# An antibody Fv against an Hpt domain

The starting design is an antibody Fv that lies across the helices of an Hpt domain-containing protein from Roseobacteraceae. Its heavy chain (HC) covers a hydrophobic patch and part of the acidic rim around it, while its light chain (LC) meets one edge.

Target: MIDWSHVRQLCLEVGAEDFDEVVELFFDEVADTISRIETLTDLSNLAEDMHFLKGSALSLGFSQMSQLCHEGEKAAEKGESDSVDIDAIIESYTLSKQEFLENYRLKLAA

Starting design: VH: QVQLQESGPGLVKPSETLSLTCSVSGASVKLNIWIWIRQPAGKGLEWIGRFFLFMPAVYNPSLRSRVTMSVDTSKNQFSLKLTSVTAADTAVYYCARVKLSTSEGYHGDYWGQGTLVTVSS VL: DIQMTQSPATLSASVGDRVSITCRASQSVGIRLAWYQQKPGKAPKLLIYKASTLESGVPSRFSGSGSGSEFTLTISSLQPDDFAIYYCQQSTVHTSTFGQGTKVEIK

Modelled complex:
Amino acid sequence: MIDWSHVRQLCLEVGAEDFDEVVELFFDEVADTISRIETLTDLSNLAEDMHFLKGSALSLGFSQMSQLCHEGEKAAEKGESDSVDIDAIIESYTLSKQEFLENYRLKLAA
Amino acid sequence: QVQLQESGPGLVKPSETLSLTCSVSGASVKLNIWIWIRQPAGKGLEWIGRFFLFMPAVYNPSLRSRVTMSVDTSKNQFSLKLTSVTAADTAVYYCARVKLSTSEGYHGDYWGQGTLVTVSS
Amino acid sequence: DIQMTQSPATLSASVGDRVSITCRASQSVGIRLAWYQQKPGKAPKLLIYKASTLESGVPSRFSGSGSGSEFTLTISSLQPDDFAIYYCQQSTVHTSTFGQGTKVEIK
Repeated sequence: MIDWSHVRQLCLEVGAEDFDEVVELFFDEVADTISRIETLTDLSNLAEDMHFLKGSALSLGFSQMSQLCHEGEKAAEKGESDSVDIDAIIESYTLSKQEFLENYRLKLAA
Repeated sequence: QVQLQESGPGLVKPSETLSLTCSVSGASVKLNIWIWIRQPAGKGLEWIGRFFLFMPAVYNPSLRSRVTMSVDTSKNQFSLKLTSVTAADTAVYYCARVKLSTSEGYHGDYWGQGTLVTVSS
Repeated sequence: DIQMTQSPATLSASVGDRVSITCRASQSVGIRLAWYQQKPGKAPKLLIYKASTLESGVPSRFSGSGSGSEFTLTISSLQPDDFAIYYCQQSTVHTSTFGQGTKVEIK
């Protein structure tokens, strides 16, 4: 579910001493968009939300989430926002976030 | 103490690319969210976009097709490029740091002093 | 996009007056609303964020109120240093927009 080789590369770019703080800022930024799409009644900005979540997921190696957001972005751009599986995206985010936060310090300690 | 300073050419010809850099001291460019704002003479403030290094930039829809933001972590700088400029892009350009993250809004607490960019042939 | 409309556009007042500036959003922005003061030739200065929270170092005569789509900046006793242009700003995930500004000037 997580591309750990990509996460290791990100950690090298950020620096190990700063990585925990960057992780915190990352999830702060994403959480607002996730909360918005959980309760969304107006789908007019969904393509922008999907684009943002796709890029965010790629940055942390959340490969499944990134693919789901890519598909959602494409559907929203075609005017098919009602077909976007928001619940699947939120589930993938929740599972990926949990796996990431539980493991990243150990996975990067090598 | 956080300090921001815009720099760039001051004069840009129509149809060319406007390039600006914000130099940051007292804070790390990779650990903060950054914004660009502009103000035409005698007019109000216009948000250009926001940027956090490890996430996609978010741009003003009216400018999105022409704007790119980027960062140089080795110099602790972030940058703005605006393509295909016209006289309507003449403005004072400000860089700013976001006060707090998403739960507080994306409001600027530290601003640069601004730099005038004139688009003229 | 969310339109932010300030009123009045210009406000003439005397030192010591209580003044209020209104900002209306075309859609709810919750409390993601800030107020700025700008003097000629200077960058904007953050006064209030989260609609009503005073930025550190800002005098207590400034206050903000409102939520959702209507917000008010109040200066309880206008001082000479307060003659400036004031802007509201909303900032959601997608966009940020400023009001068109309110000039507060000497009567």

Residues are numbered sequentially along each chain, not by an antibody scheme. Those marked HC or LC belong to the binder, and all others to the target. Every structure, gain, loss and tie described here is a computed estimate, not a measurement.

HC F52, F54, M55, P56 and V58, all in CDR2, cover the patch formed by the target's L10, V14, L25, F26 and F52. Around it, salt bridges join HC K30 to D18, HC R50 to E29, HC R64 to E48 and LC R32 to D32. Each mutant is made from and compared with the template, the best design so far.

## LC CDR3 and the heavy-chain loops

The first edit is LC H94->L. The histidine hydrogen-bonds to R36 and D49 and lies against N45. The mutant comes out ahead in the prediction and becomes the template. Leucine gives up the hydrogen bonds and packs against E48, D49 and the target's F52, while LC V93 loses contact with D32. Covering the aromatic ring may be worth more than exposed polar bonds, which compete with water.

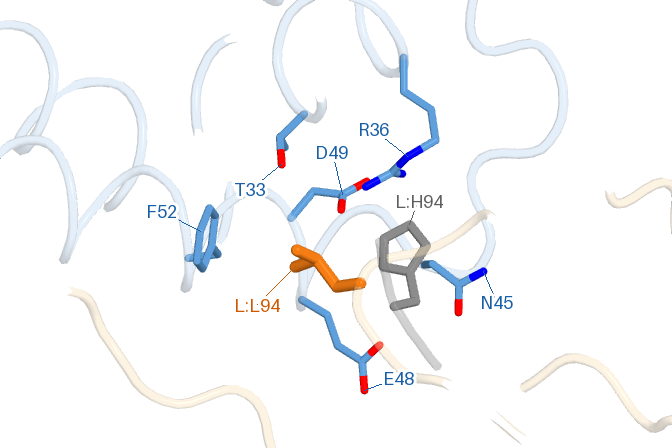
LC H94->L near the target's R36, D49 and F52, with the old side chain gray, the new one orange and target residues blue. The close-ups each come from a single predicted structure, whose polar contacts are dashed; the text counts only contacts that most of the models share.

HC F54->Y adds a hydroxyl to a ring that rests on L10 and V14, beside a backbone hydrogen bond to S59. The modelled interface deteriorates sharply. Tyrosine keeps these contacts, but the HC K30 salt bridge to D18 and the LC L94 contact with E48 disappear. The local contacts do not explain so large a loss.

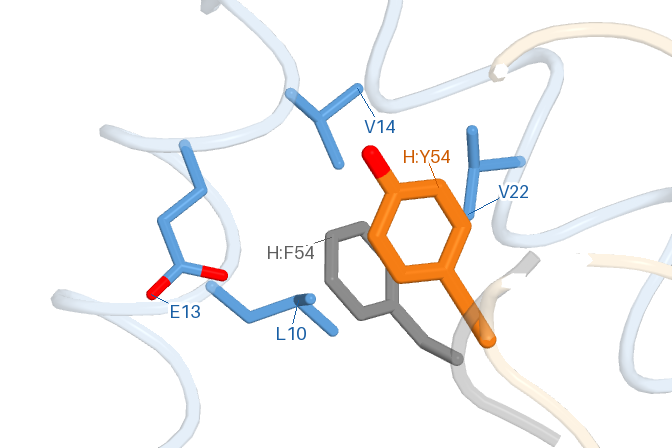
HC F54->Y beside the target's L10, E13, V14 and V22.

HC I33->L and HC T102->G together alter residues that only graze E29 and D28, respectively. The result is a better predicted binder, and both edits carry forward. Leucine still just reaches E29, and glycine brushes D32. The loops may settle more easily, but the contacts give no clear reason, and neither edit can be credited alone.

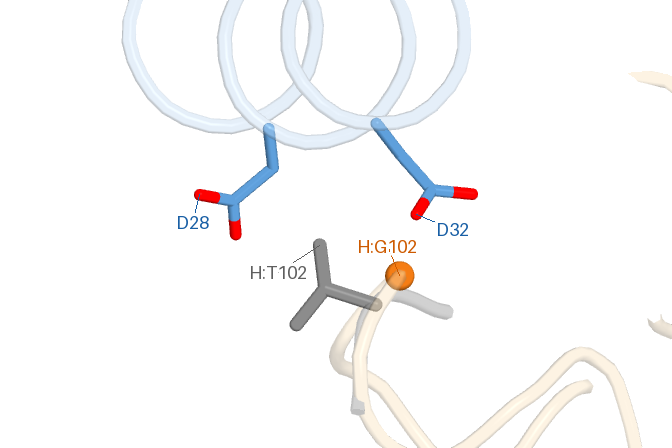
HC T102->G near the target's D28 and D32.

The next mutant combines HC L33->N, L53->P, F54->Y and L100->R. HC L33 and L53 skim E29 and V14, HC F54 packs on L10, E13 and V14, and HC L100 has no steady partner. The modelled interface improves, and the template takes all four edits.

HC N33 hydrogen-bonds to E29, and HC R100 forms a salt bridge with E21. HC Y54 trades E13 for V22, HC P53 makes no lasting contact, and HC F52 leaves F26. Polar partners for the acidic rim plausibly help, though no edit is isolated. The tyrosine that did poorly alone is accommodated in this company.

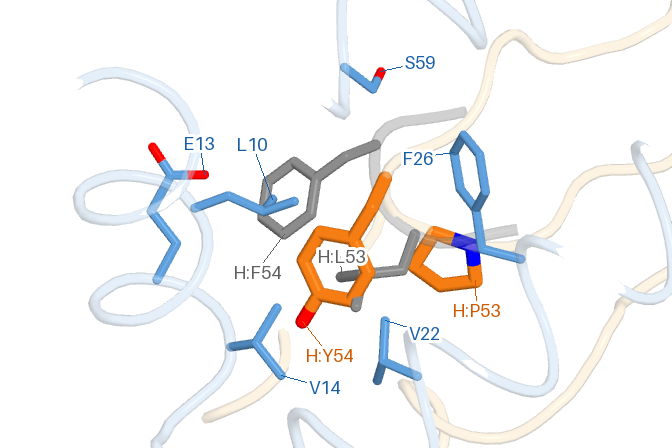
HC F54->Y and L53->P near the target's L10, V14, V22 and S59.

## Around LC 94 and HC 54

LC L94->Y and LC T95->I change the leucine lying on E48, D49 and the target's F52, and a neighbour that grazes E48. This mutant falls far behind in the prediction. Tyrosine hydrogen-bonds to D49 but leaves the target's F52, and isoleucine finds no steady partner. HC R100 also loses E21, and HC Y106 stops packing on E29, suggesting that the disturbance spreads across the interface.

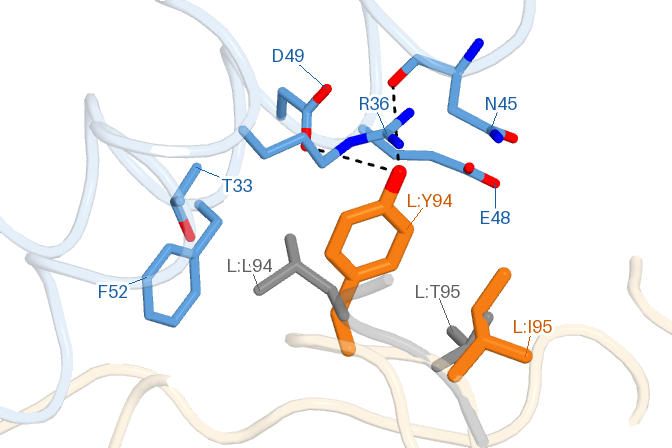
LC L94->Y and T95->I near the target's E48, D49 and F52.

HC Y54->F and LC L94->H restore two starting residues, replacing the tyrosine on L10, V14 and V22 and the leucine beside the target's F52. Predicted binding is much poorer. Phenylalanine remains well packed, exchanging V22 for E13 and F26. Histidine returns to R36 and D49 and abandons the aromatic ring. Given the first mutant, histidine is the likelier cause.

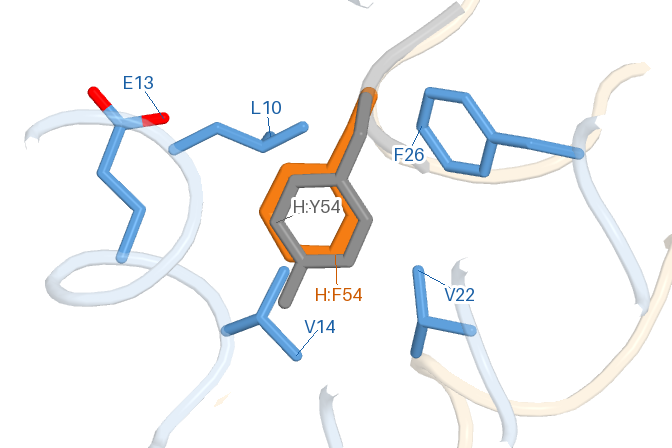
HC Y54->F among the target's L10, E13, V14, V22 and F26.

Now HC Y54->I and P56->L accompany LC R32->Y and T95->Y. HC Y54 sits on L10, V14 and V22, and HC P56 on the target's F52, G55 and S56. LC R32 pairs with D32, and LC T95 skims E48. The modelled interface deteriorates greatly.

Isoleucine exchanges V14 for F26, and leucine shifts to H51 and G55, off the target's F52. Both new tyrosines make only glancing contact, so the D32 salt bridge is gone. Losing that charge pair and the proline's close fit could each contribute.

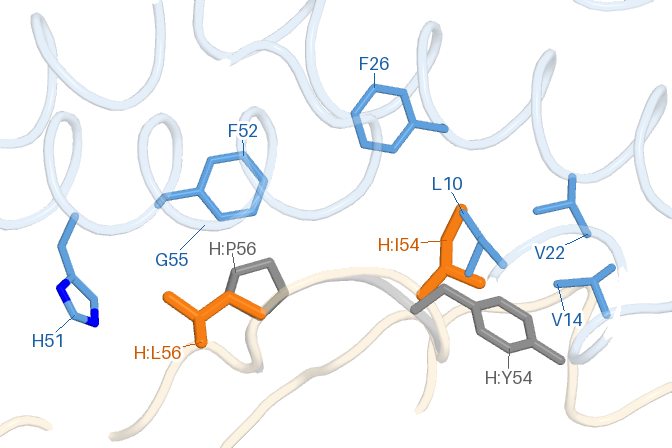
HC Y54->I and P56->L near the target's L10, V22, F26, H51 and G55.

## Around the target's E21 and L25

HC L31->R and HC F52->Q replace a leucine packed on D18 and E21 and a ring packed on V22 and L25. The prediction is essentially level, so the template stays. Arginine forms salt bridges with both acids, while glutamine keeps L25 but loses V22. An electrostatic gain may offset a packing loss, or both effects may be small.

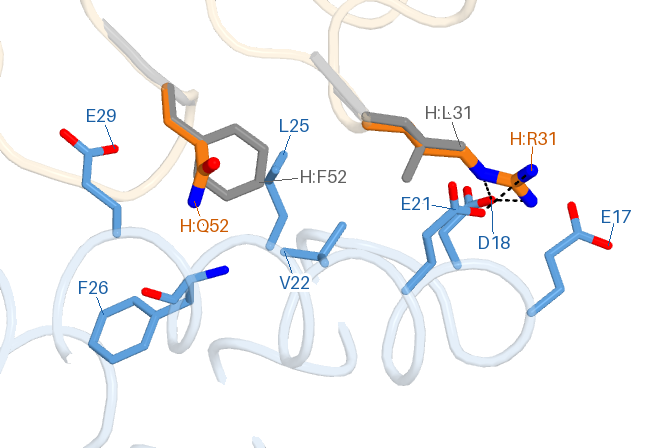
HC L31->R and F52->Q near the target's D18, E21, V22 and L25.

Another mutant carries HC L31->Y, Y54->T and R100->N with LC R32->L. The old residues supply packing on D18 and E21, cover for L10, V14 and V22, and salt bridges to E21 and D32, respectively. It is a far poorer predicted binder. Its placement on the target is too uncertain for contacts to be read. Removing positive charges while shrinking a hydrophobic contact is a plausible cause.

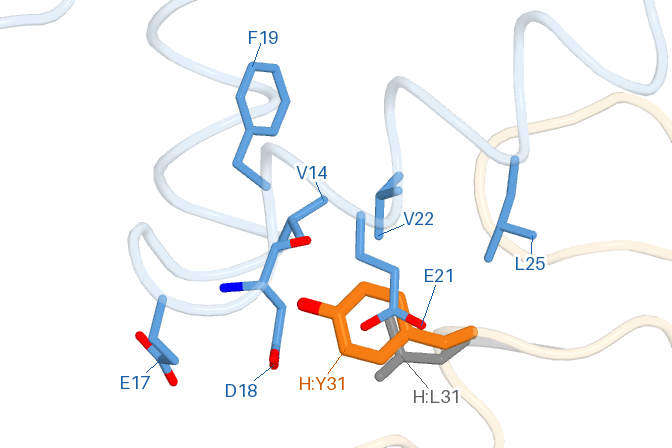
HC L31->Y near the target's D18, E21 and V22, with the mutant laid onto the template's pose.

HC F52->L, P56->H and Y106->E come together with LC L94->A. HC F52 touches V22 and L25, while HC P56 and LC L94 both touch the target's F52. HC Y106 packs on E29 and hydrogen-bonds to D32. The mutant comes out well behind in the prediction.

Leucine loses V22, and histidine, alanine and the unchanged HC M55 all lose the target's F52. HC E106 puts a negative charge near E29. New hydrogen bonds to E13 and S44 apparently cannot offset the likely repulsion and thinner packing.

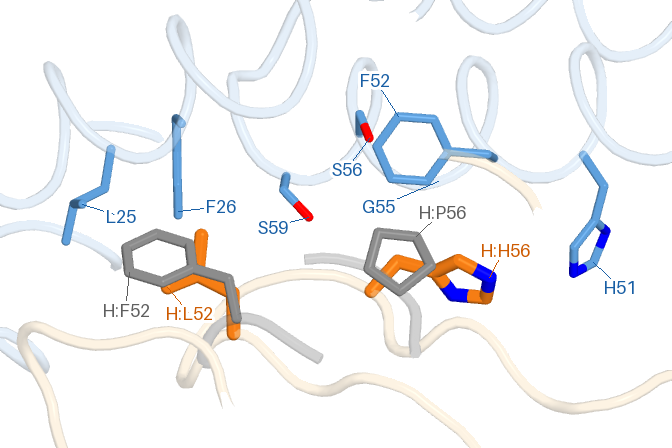
HC P56->H and F52->L near the target's L25, F52, G55 and S59.

## Near the target's E48

LC T95->I now appears alone, at the threonine that grazes E48. The modelled interface is about as good as before, and the edit is not kept. Isoleucine packs on E48 without evident benefit. This points to LC L94->Y as the main liability when the two were paired.

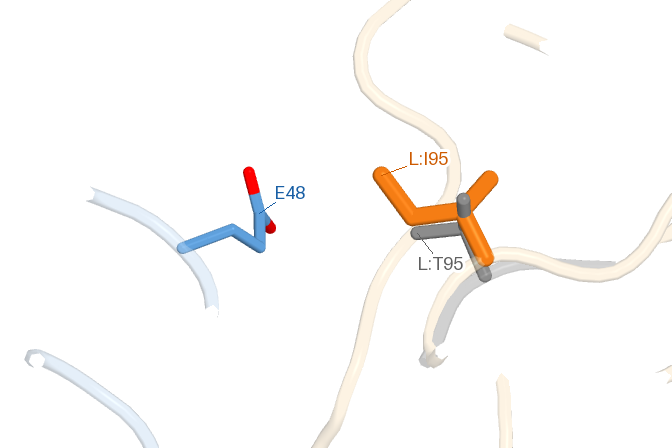
LC T95->I beside the target's E48.

HC L31->M and F52->W are combined with LC T92->L and L94->Y. The HC residues pack along D18, E21, V22 and L25. LC T92 makes a backbone hydrogen bond to R36, and LC L94 lies on E48, D49 and the target's F52. Predicted binding drops steeply.

Methionine and tryptophan extend their packing, and tyrosine keeps the leucine's partners while hydrogen-bonding to T33 and D49. However, LC L92 loses R36, HC P56 and V58 leave the target's F52, and HC R64 loses E48. The added bulk may push established contacts apart.

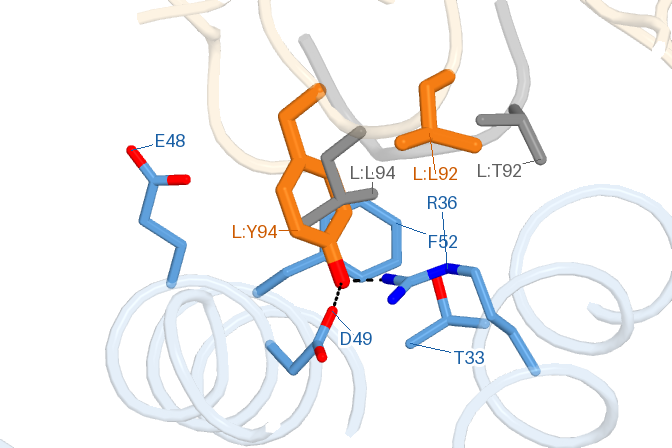
LC L94->Y and T92->L near the target's T33, R36, D49 and F52.

HC Y59->H changes a ring that only just reaches E48. The prediction hardly moves, and the template stands. Histidine is equally peripheral, which probably explains the indifference.

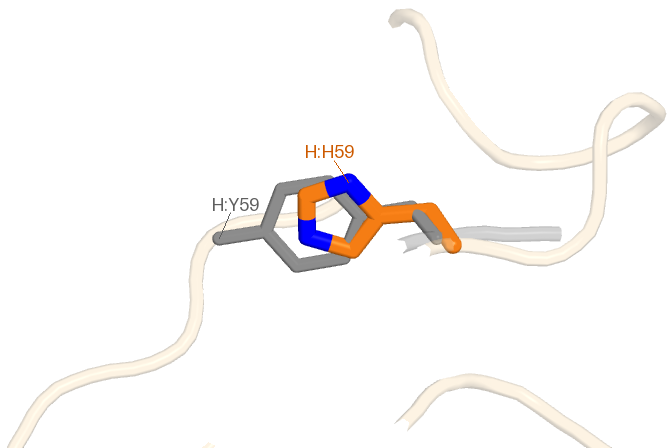
HC Y59->H, with no target residue close enough to be drawn.

## Charged residues and their neighbours

HC Y54->F and HC R100->D alter the ring on L10, V14 and V22 and reverse the charge paired with E21. The mutant ties with the template in the prediction and is not adopted. Phenylalanine packs on L10, E13 and V14 without the S59 backbone bond, aspartate has no steady partner, and HC L31 gains L25. Unless the edits compensate for each other, neither the hydroxyl nor the E21 salt bridge is essential. This also strengthens the case against LC H94 in the earlier double reversion.

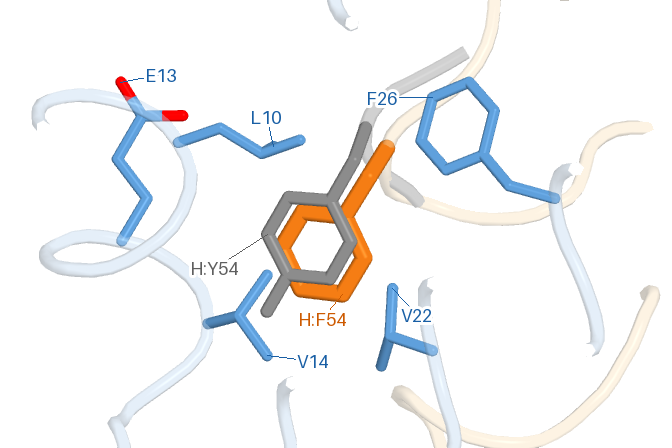
HC Y54->F near the target's L10, E13, V14 and V22.

HC K30->Y is paired with LC T95->K. HC K30 forms a salt bridge with D18 and hydrogen-bonds to the V14 backbone, whereas LC T95 skims E48. The modelled interface deteriorates markedly. Tyrosine hydrogen-bonds to D18 but loses the charge pairing and the backbone bond. The new lysine finds no partner, and LC L94 loses E48. Despite gains at F26 and E24 elsewhere, removing HC K30 seems costly, though it is not tested alone.

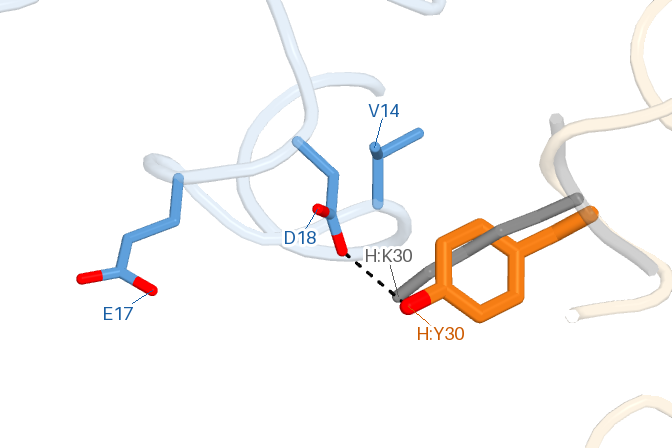
HC K30->Y near the target's V14, E17 and D18.

HC R50->N changes the arginine paired with E29. This is a poorer predicted binder. The short, neutral asparagine makes no steady contact, and a new hydrogen bond from HC Y106 to E29 apparently cannot replace the salt bridge.

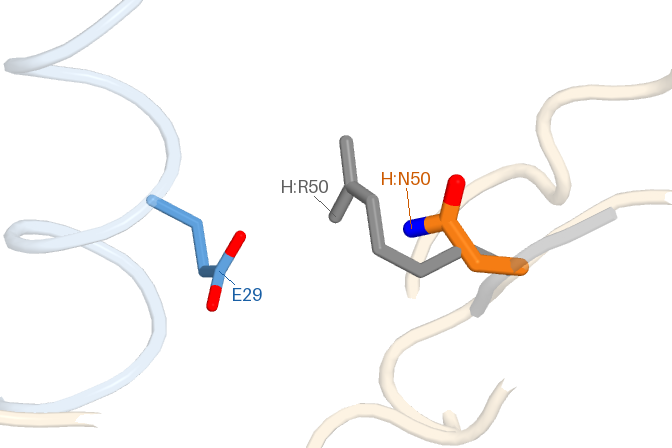
HC R50->N beside the target's E29.

LC T92->N alters the residue with a backbone hydrogen bond to R36. Predicted binding is much the same, so the template is retained. The bond survives, and HC Y106 gains packing on D32. Either small polar side chain seems able to support this backbone contact.

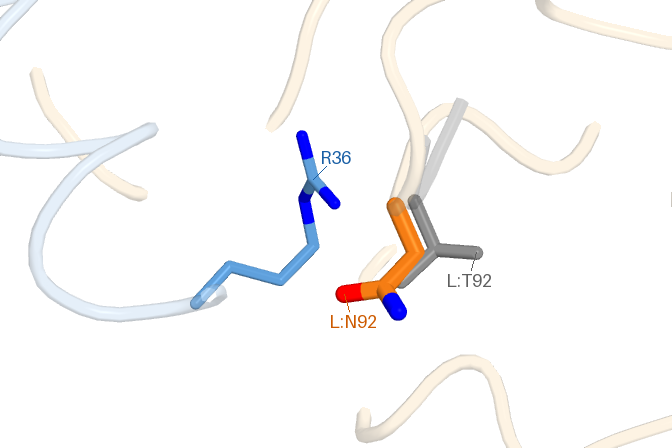
LC T92->N beside the target's R36.

HC M55->K replaces a methionine nestled against the target's F26, E29 and F52. The mutant lands far behind in the prediction. Lysine keeps F26, forms a salt bridge with E29 and hydrogen-bonds to S56, but loses the target's F52. HC P56 also comes away from that ring and G55. Burying a charge probably costs more than the new bonds return.

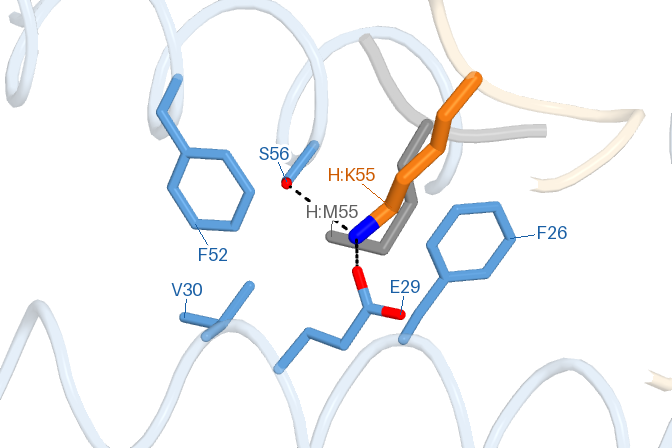
HC M55->K among the target's F26, E29, F52 and S56.

## The whole complex

The best design is the template from the fourth mutant. Relative to the start, it carries HC I33->N, L53->P, F54->Y, L100->R and T102->G, plus LC H94->L. It is a far better predicted binder, with a confidently modelled interface.

Final design: VH: QVQLQESGPGLVKPSETLSLTCSVSGASVKLNNWIWIRQPAGKGLEWIGRFFPYMPAVYNPSLRSRVTMSVDTSKNQFSLKLTSVTAADTAVYYCARVKRSGSEGYHGDYWGQGTLVTVSS VL: DIQMTQSPATLSASVGDRVSITCRASQSVGIRLAWYQQKPGKAPKLLIYKASTLESGVPSRFSGSGSGSEFTLTISSLQPDDFAIYYCQQSTVLTSTFGQGTKVEIK

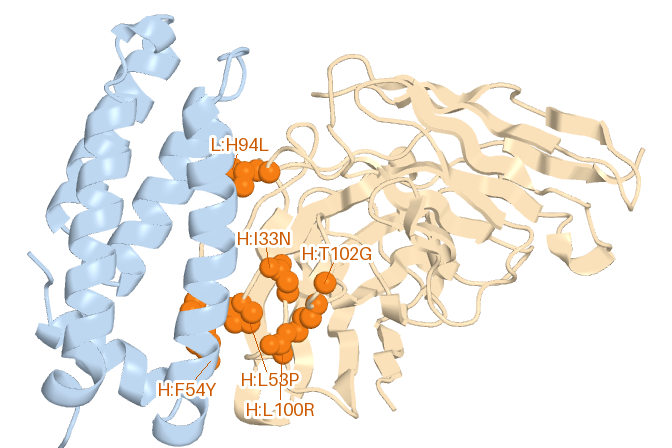
The final complex, with the target pale blue, the binder pale orange and side chains that differ from the start as orange spheres.

## What this target wants

The predictions favor a hydrophobic centre ringed by partners for the target's acids. The target's F52 is best covered by HC M55, P56 and V58 with LC L94, and the methionine and leucine have support from single edits. HC 54 suits an aromatic ring over L10 and V14, with the choice of phenylalanine or tyrosine depending on context.

At the rim, the predictions favor HC R50 against E29, where HC N33 and Y106 also make contact. Evidence for HC K30 against D18 and LC R32 against D32 comes only from combined edits. HC R100 appears less critical, and conservative changes at HC 59 and LC 92 make little difference, as does isoleucine at LC 95.

The changes to avoid, on these predictions, are a charge at HC 55, histidine or tyrosine at LC 94, and probably an acid facing E29 or extra bulk that displaces the HC CDR2 loop. New polar bonds seldom repay the loss of hydrophobic packing at the centre.